Designing a minibinder against a Porphyromonas polyketide cyclase

An arginine stood out in this site on a Porphyromonas polyketide cyclase, a long, positively charged side chain on an otherwise greasy stretch of helix. The binder facing it was a helical miniprotein of 79 residues. Every structure and outcome here was computed, so the effects on binding, however believable, are forecasts and not measurements.

Target sequence: MKTFSSPEFPIKLDIPAVHSFLTDLTKVEPLIAKFGGEKVQTLSASEGELKLKVKTLGEVGLKLIDVAPNCITYQGVSTPIPLRLRIELTEREGKNYGQLLVDADVPPFLVGMVRGRIEPNLTKLGEIFGNTDLSEYLK

Starting binder: MDEEEKEEKIAELREDIDAARYFLKNKGGADPKDYRAAIYFFEVDLKEVSDSKDPELQKLVKKLRKLLNKLREKLKERQ

In the starting model, that arginine, Arg117, formed salt bridges with the binder's Asp16 and Asp45. Beside it lay the target's hydrophobic Phe109, Leu110, Met113 and Val114, with Leu57, Pro80, Ile81 and Pro107 extending the surface. The binder's second helix supplied most of the contacts and its first helix the rest. Each variant was made from, and compared with, the best design so far, called the incumbent. All changes were in the binder.

1. Tyr40→Arg with Phe41→Asn underperformed badly in silico. Tyr40 had hydrogen-bonded to the target's backbone at Leu57 and Glu59 and rested on Pro80, while Phe41 lay among Pro80, Ile81, Met113, Val114 and Arg117. The variant could not be placed reliably, probably because charged and polar groups were poor substitutes for rings on this largely nonpolar surface.

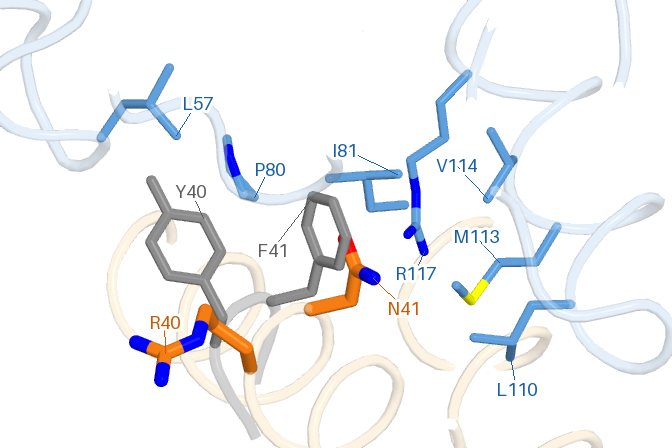
Tyr40→Arg and Phe41→Asn near Leu57, Pro80, Ile81 and Met113, with old side chains in gray, new ones in orange and target residues in blue. Dashes in these pictures mark polar contacts in a single prediction; the text follows the consensus of the predictions, so the two can differ.

2. Predicted affinity decreased with Glu12→Leu and Tyr40→Phe. Leu12 lay against the target's Arg117, whereas the glutamate had only grazed Thr56. Phe40 met Leu57 and Pro80 but, lacking a hydroxyl, gave up the backbone hydrogen bonds. The binder's Glu5 also lost its salt bridge to Lys55. Either change could have been responsible.

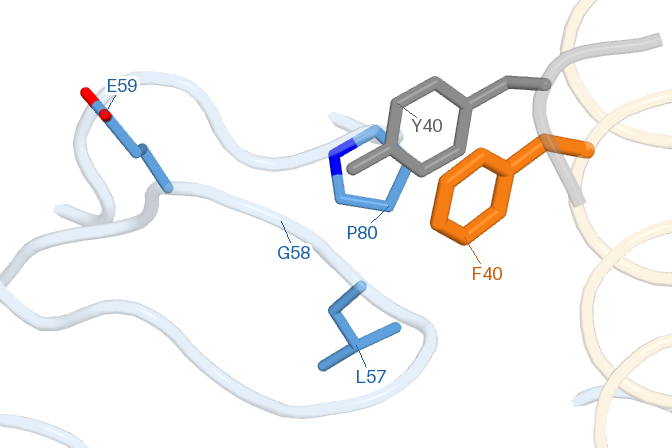
Tyr40→Phe beside the target's Leu57, Gly58, Glu59 and Pro80.

3. Phe41→Arg and Phe42→Met ranked far lower, with no trustworthy bound arrangement. Phe42 had only brushed the target's Met113, so suspicion fell mainly on Arg41, which would have brought a positive charge into a hydrophobic patch next to Arg117.

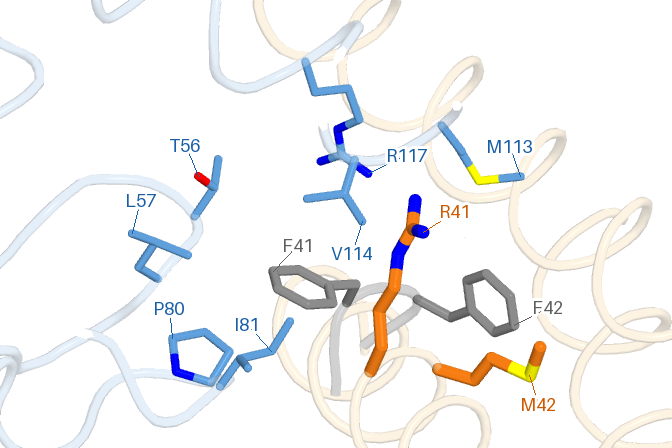
Phe41→Arg and Phe42→Met near the target's Ile81, Met113, Val114 and Arg117.

4. The calculation disfavored Asp34→Gly with Asp45→Ser. Asp34, in the second helix, had leaned on the target's Pro107, which glycine hardly reached. Ser45 replaced the salt bridge to Arg117 with a hydrogen bond. The binder's Phe41 also left Val114, and its Lys9 approached the like-charged Lys55, leaving several possible causes.

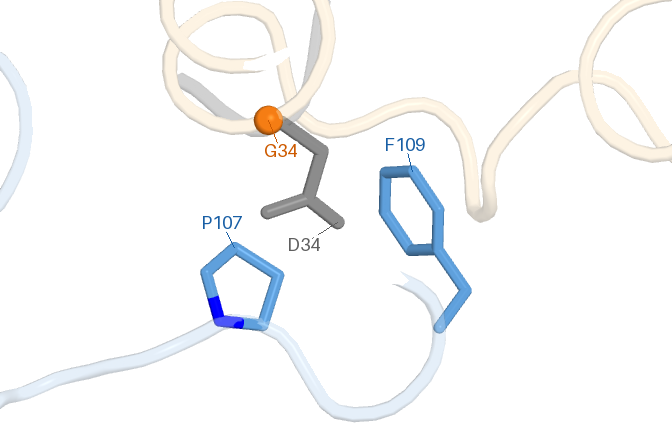
Asp34→Gly beside the target's Pro107 and Phe109.

5. Ala19→Lys with Tyr40→Phe outperformed the incumbent in silico. Phe40 again traded backbone hydrogen bonds for nonpolar contact with the target's Leu57. Lys19 only skimmed Phe109 and Leu110, where alanine had made no lasting contact, but its neighbors on the first helix engaged: Glu12 settled against Arg117, and Glu15 met Met113 and formed a salt bridge with Arg117. Since variant 2 shared Phe40, the difference lay in adding Lys19, keeping Glu12, or both. Lys19 and Phe40 were carried forward.

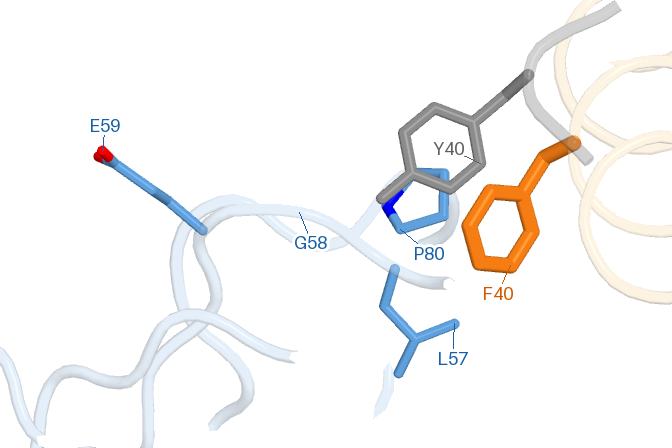
Tyr40→Phe with the target's Leu57, Gly58, Glu59 and Pro80.

6. Glu15→Phe and Asp34→Glu brought a large predicted loss. Phenylalanine could not replace Glu15's salt bridge with the target's Arg117, and the longer acid at 34 may have fitted Pro107 poorly. The modelled complex was too uncertain to show what either new side chain did.

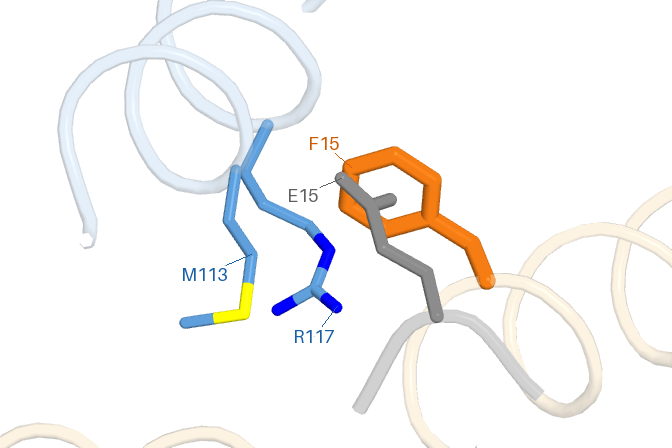
Glu15→Phe near the target's Met113 and Arg117.

7. With Phe23→Met and Phe42→Met, the design ranked lower. Met23 kept the contact with the target's Phe109, but Met42 no longer reached Met113. The binder's Tyr22 and Ala38 picked up contacts with Phe109 and Leu110, respectively. Swapping rigid rings for flexible chains may have loosened the interface or the binder's own fold.

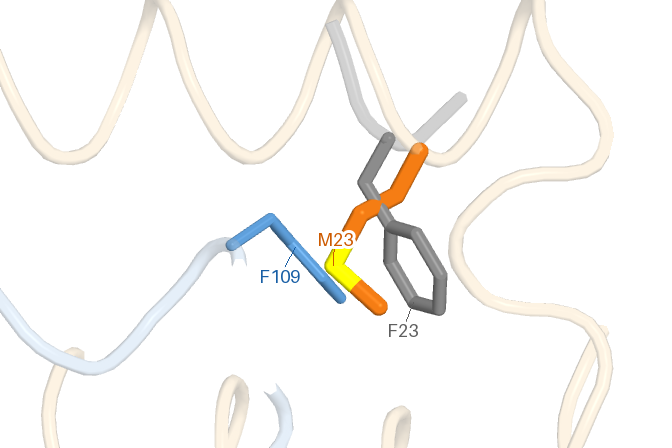
Phe23→Met against the target's Phe109.

8. Glu12→Asn plus Glu15→Phe was strongly disfavored by the calculation. Asn12 stayed against the target's Arg117 and added a hydrogen bond, and Phe15 still touched Met113. But the salt bridge from position 15 was gone, and both changes removed negative charge near the arginine, a likely reason for the drop.

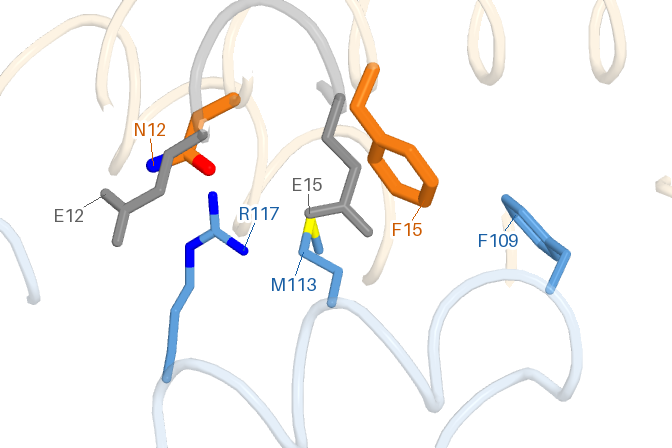
Glu12→Asn and Glu15→Phe near the target's Phe109, Met113 and Arg117.

9. Asp31→Pro and Asp45→Ile decreased predicted affinity. Position 31, in a binder loop, stayed clear of the target. Ile45 lay against Arg117 but offered its charged tip no polar partner. Glu12 formed a salt bridge with the arginine, while Glu15 lost both Arg117 and Met113, an exchange that may have been costly.

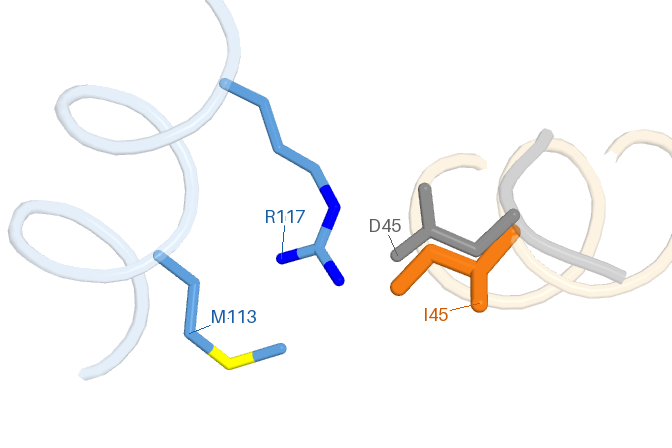
Asp45→Ile beside the target's Met113 and Arg117.

10. Glu15→Ile with Phe23→Met underperformed in silico. Met23 again preserved the contact with the target's Phe109, but Ile15 held neither Met113 nor Arg117. Glutamate seemed to suit this spot because its methylene groups could lie along the methionine while its carboxylate reached the arginine.

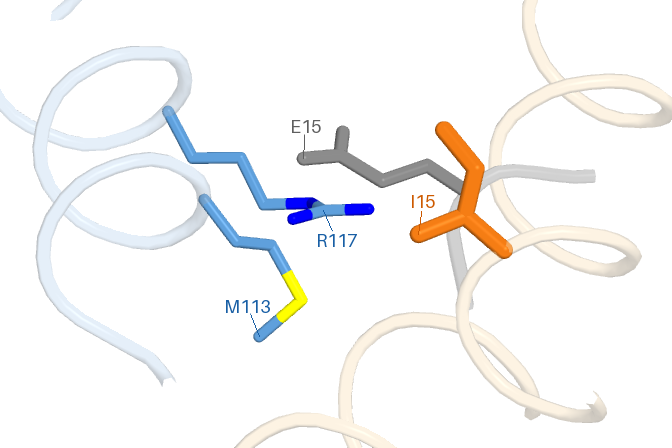
Glu15→Ile near the target's Met113 and Arg117.

11. A steep predicted loss followed Asp16→Glu and Phe42→Gln. Though it kept the charge, Glu16 lay against the target's Met113 instead of forming a salt bridge with Arg117. Gln42 lost touch with Met113, and the binder's Glu12 and Glu15 both let go of Arg117 as its Lys9 drew near that positive charge. The acidic cluster had come apart, though which change caused this was unclear.

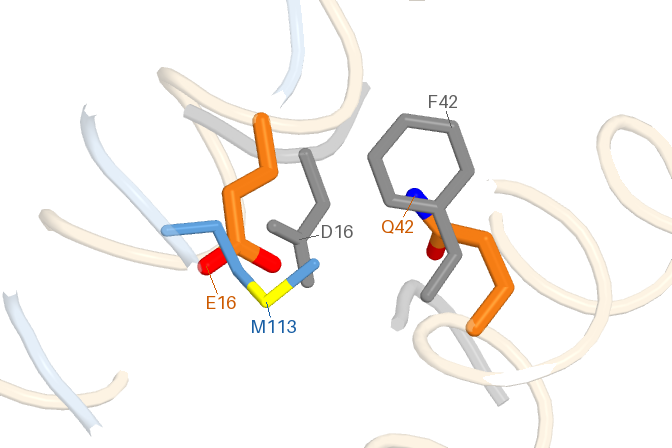
Asp16→Glu and Phe42→Gln near the target's Met113, with the old binder laid onto the new pose.

12. Glu15→Leu and Asn26→Asp ranked far below the incumbent. Leu15, like isoleucine before it, abandoned the target's Met113 and Arg117. Position 26, farther along the first helix, had no lasting contact in either form. The missing salt bridge was again a plausible cause, but the contacts did not explain why this drop exceeded that of variant 10.

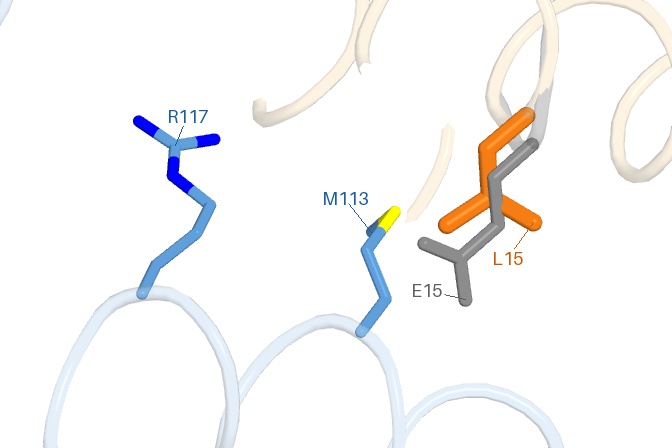
Glu15→Leu near the target's Met113 and Arg117.

13. Predicted affinity fell with Phe41→Trp and Val44→Arg. The larger ring kept the target's Ile81, Met113 and Val114 and added Ile118. Arg44, however, gave up valine's contact with Leu57 and only glanced off Thr56 and Asn121, and the binder's Lys47 left Thr56. Those losses may have outweighed the added contact, or tryptophan may itself have been too bulky.

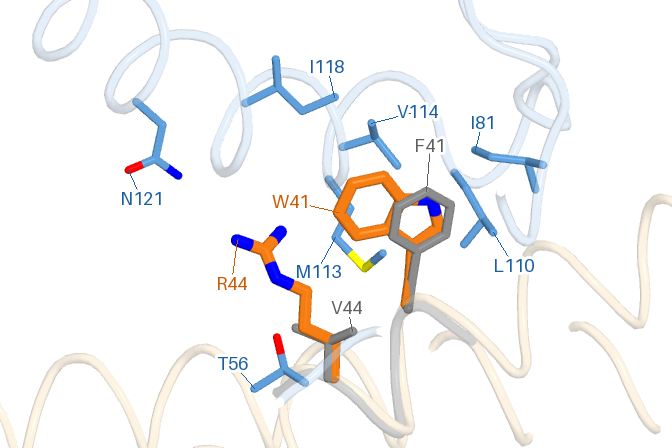
Phe41→Trp and Val44→Arg among the target's Thr56, Ile81, Met113, Val114, Ile118 and Asn121.

14. Phe23→Leu with Arg72→Lys left the ranking essentially unchanged. Leu23 still met the target's Phe109, as the binder's Asp34 now did too, suggesting that position 23 did not need an aromatic ring. Position 72, on the third helix, stayed out of the interface. The incumbent was retained.

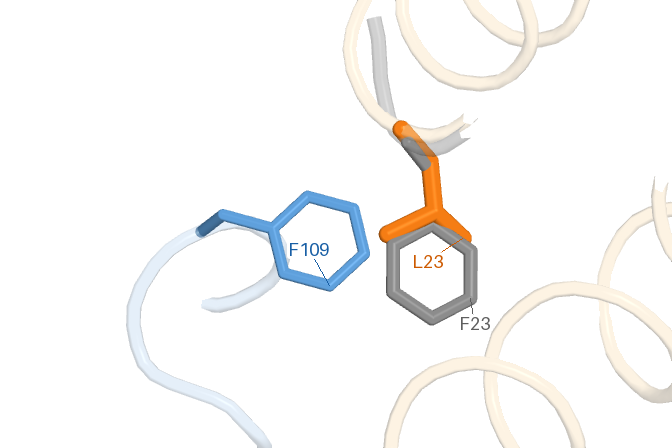
Phe23→Leu against the target's Phe109.

15. The calculation favored Asp45→Ser with Ser50→Glu. Ser45 again exchanged a salt bridge for a hydrogen bond to the target's Arg117, perhaps affordable with Glu15 and Asp16 supplying charge. Glu50, in a loop, did not engage the target, while the binder's Lys19 settled onto Leu110 and its Tyr22 onto Phe109. Ser45 had appeared in variant 4 with a different partner and background, so its own contribution remained uncertain. Both changes joined the incumbent.

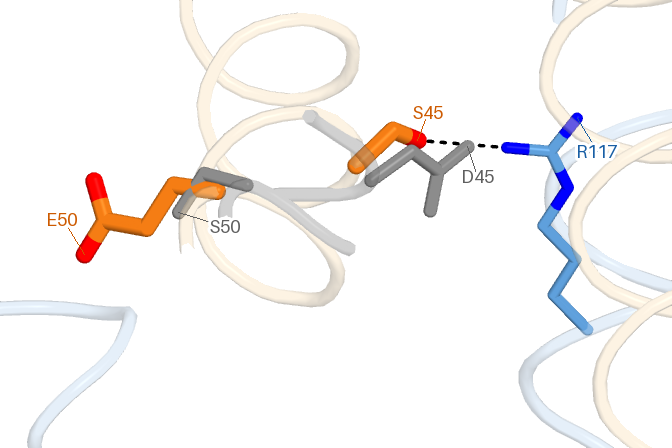
Asp45→Ser beside the target's Arg117.

16. Gly28→Ser and Asp34→Gly gave a predicted loss. Loop position 28 touched nothing on the target before or after. Gly34 kept only a faint contact with Pro107, and the binder's Tyr22 slipped off Phe109. As in variant 4, glycine may have cost both side-chain contact and helix stability.

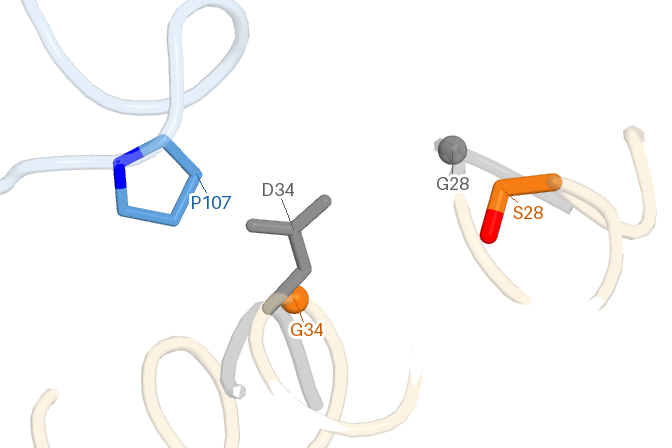
Gly28→Ser and Asp34→Gly with the target's Pro107.

17. Predicted affinity increased with Glu8→Leu and Phe41→Ile. Position 8, on the first helix, stayed off the target. Phe41 had been touching Ile81, Val106, Met113 and Val114, and isoleucine kept only Ile81. The binder's Phe42 also left Met113, while its Lys19 gained Phe109. These contacts did not readily explain the gain, though a smaller hydrophobic side chain may have let the helices seat differently. Both changes were kept.

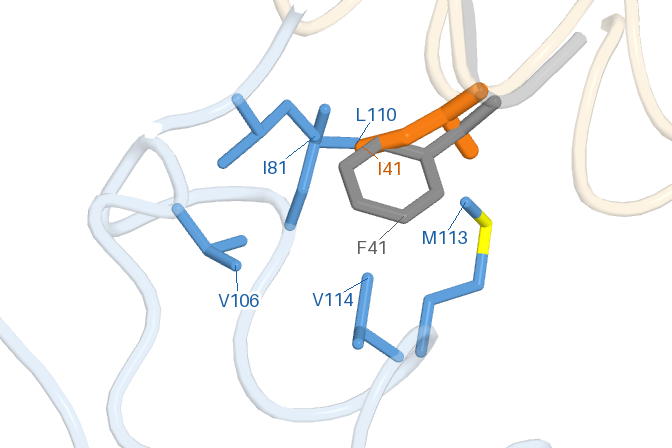
Phe41→Ile among the target's Ile81, Val106, Leu110, Met113 and Val114.

18. Glu15→Gln with Asp34→Asn ranked lower. Both amides preserved the shapes of the acids they replaced: Gln15 still lay along the target's Met113, and Asn34 against Pro107. The salt bridge to Arg117, however, became a hydrogen bond, suggesting that charge mattered at one or both positions.

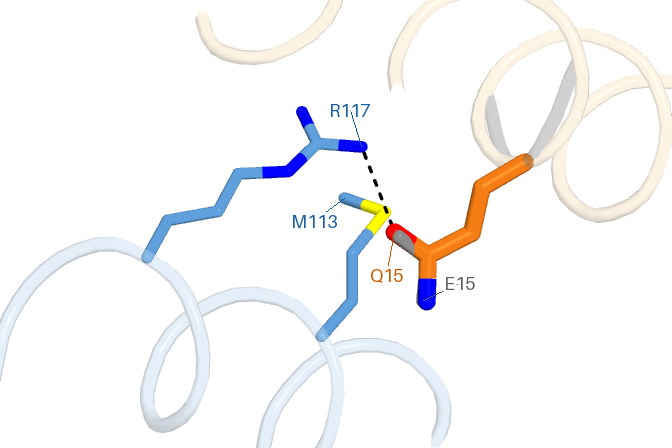
Glu15→Gln beside the target's Met113 and Arg117.

The best design overall was variant 17, which ranked far above the start and had a confidently predicted interface. It carried Glu8→Leu, Ala19→Lys, Tyr40→Phe, Phe41→Ile, Asp45→Ser and Ser50→Glu.

Final binder: MDEEEKELKIAELREDIDKARYFLKNKGGADPKDYRAAIFIFEVSLKEVEDSKDPELQKLVKKLRKLLNKLREKLKERQ

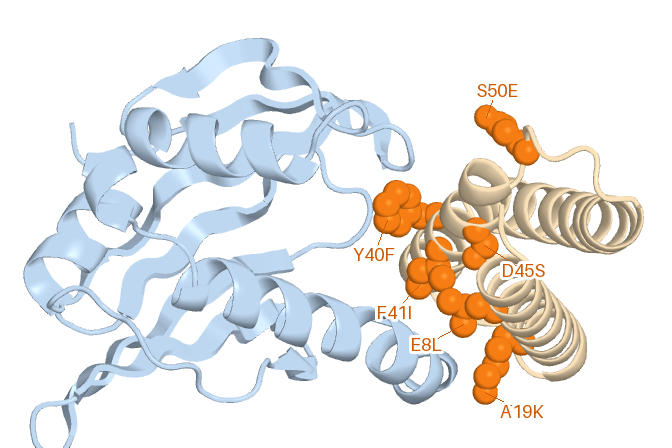
The final complex, with the target in pale blue, the binder in pale orange and side chains that differ from the start as orange spheres.

Because changes came in pairs, the lessons about single positions were inferences. Above all, the predictions favored acidic and polar groups around the target's Arg117: salt bridges from the binder's Glu15 and Asp16, Glu12 alongside, and a hydrogen bond from Ser45. Every variant that replaced Glu12, Glu15 or Asp16 ranked lower.

Over the target's Leu57, Pro80 and Ile81, they favored nonpolar side chains, with Ala37, Phe40 and a moderately sized Ile41. The target's Phe109 was covered by Tyr22, a hydrophobic residue at 23, and Lys19, whose long chain also lay across Leu110 and Met113. At the edges, the binder's Asp34 rested on Pro107, Lys33 paired with Asp105, and Lys47 and Glu48 met Thr56.

The predictions argued against removing the charge at binder position 15, putting arginine or asparagine at 41 or arginine at 40 or 44, replacing Asp34 or Phe42, and placing a purely hydrophobic side chain at 45, where Arg117 had found a polar partner.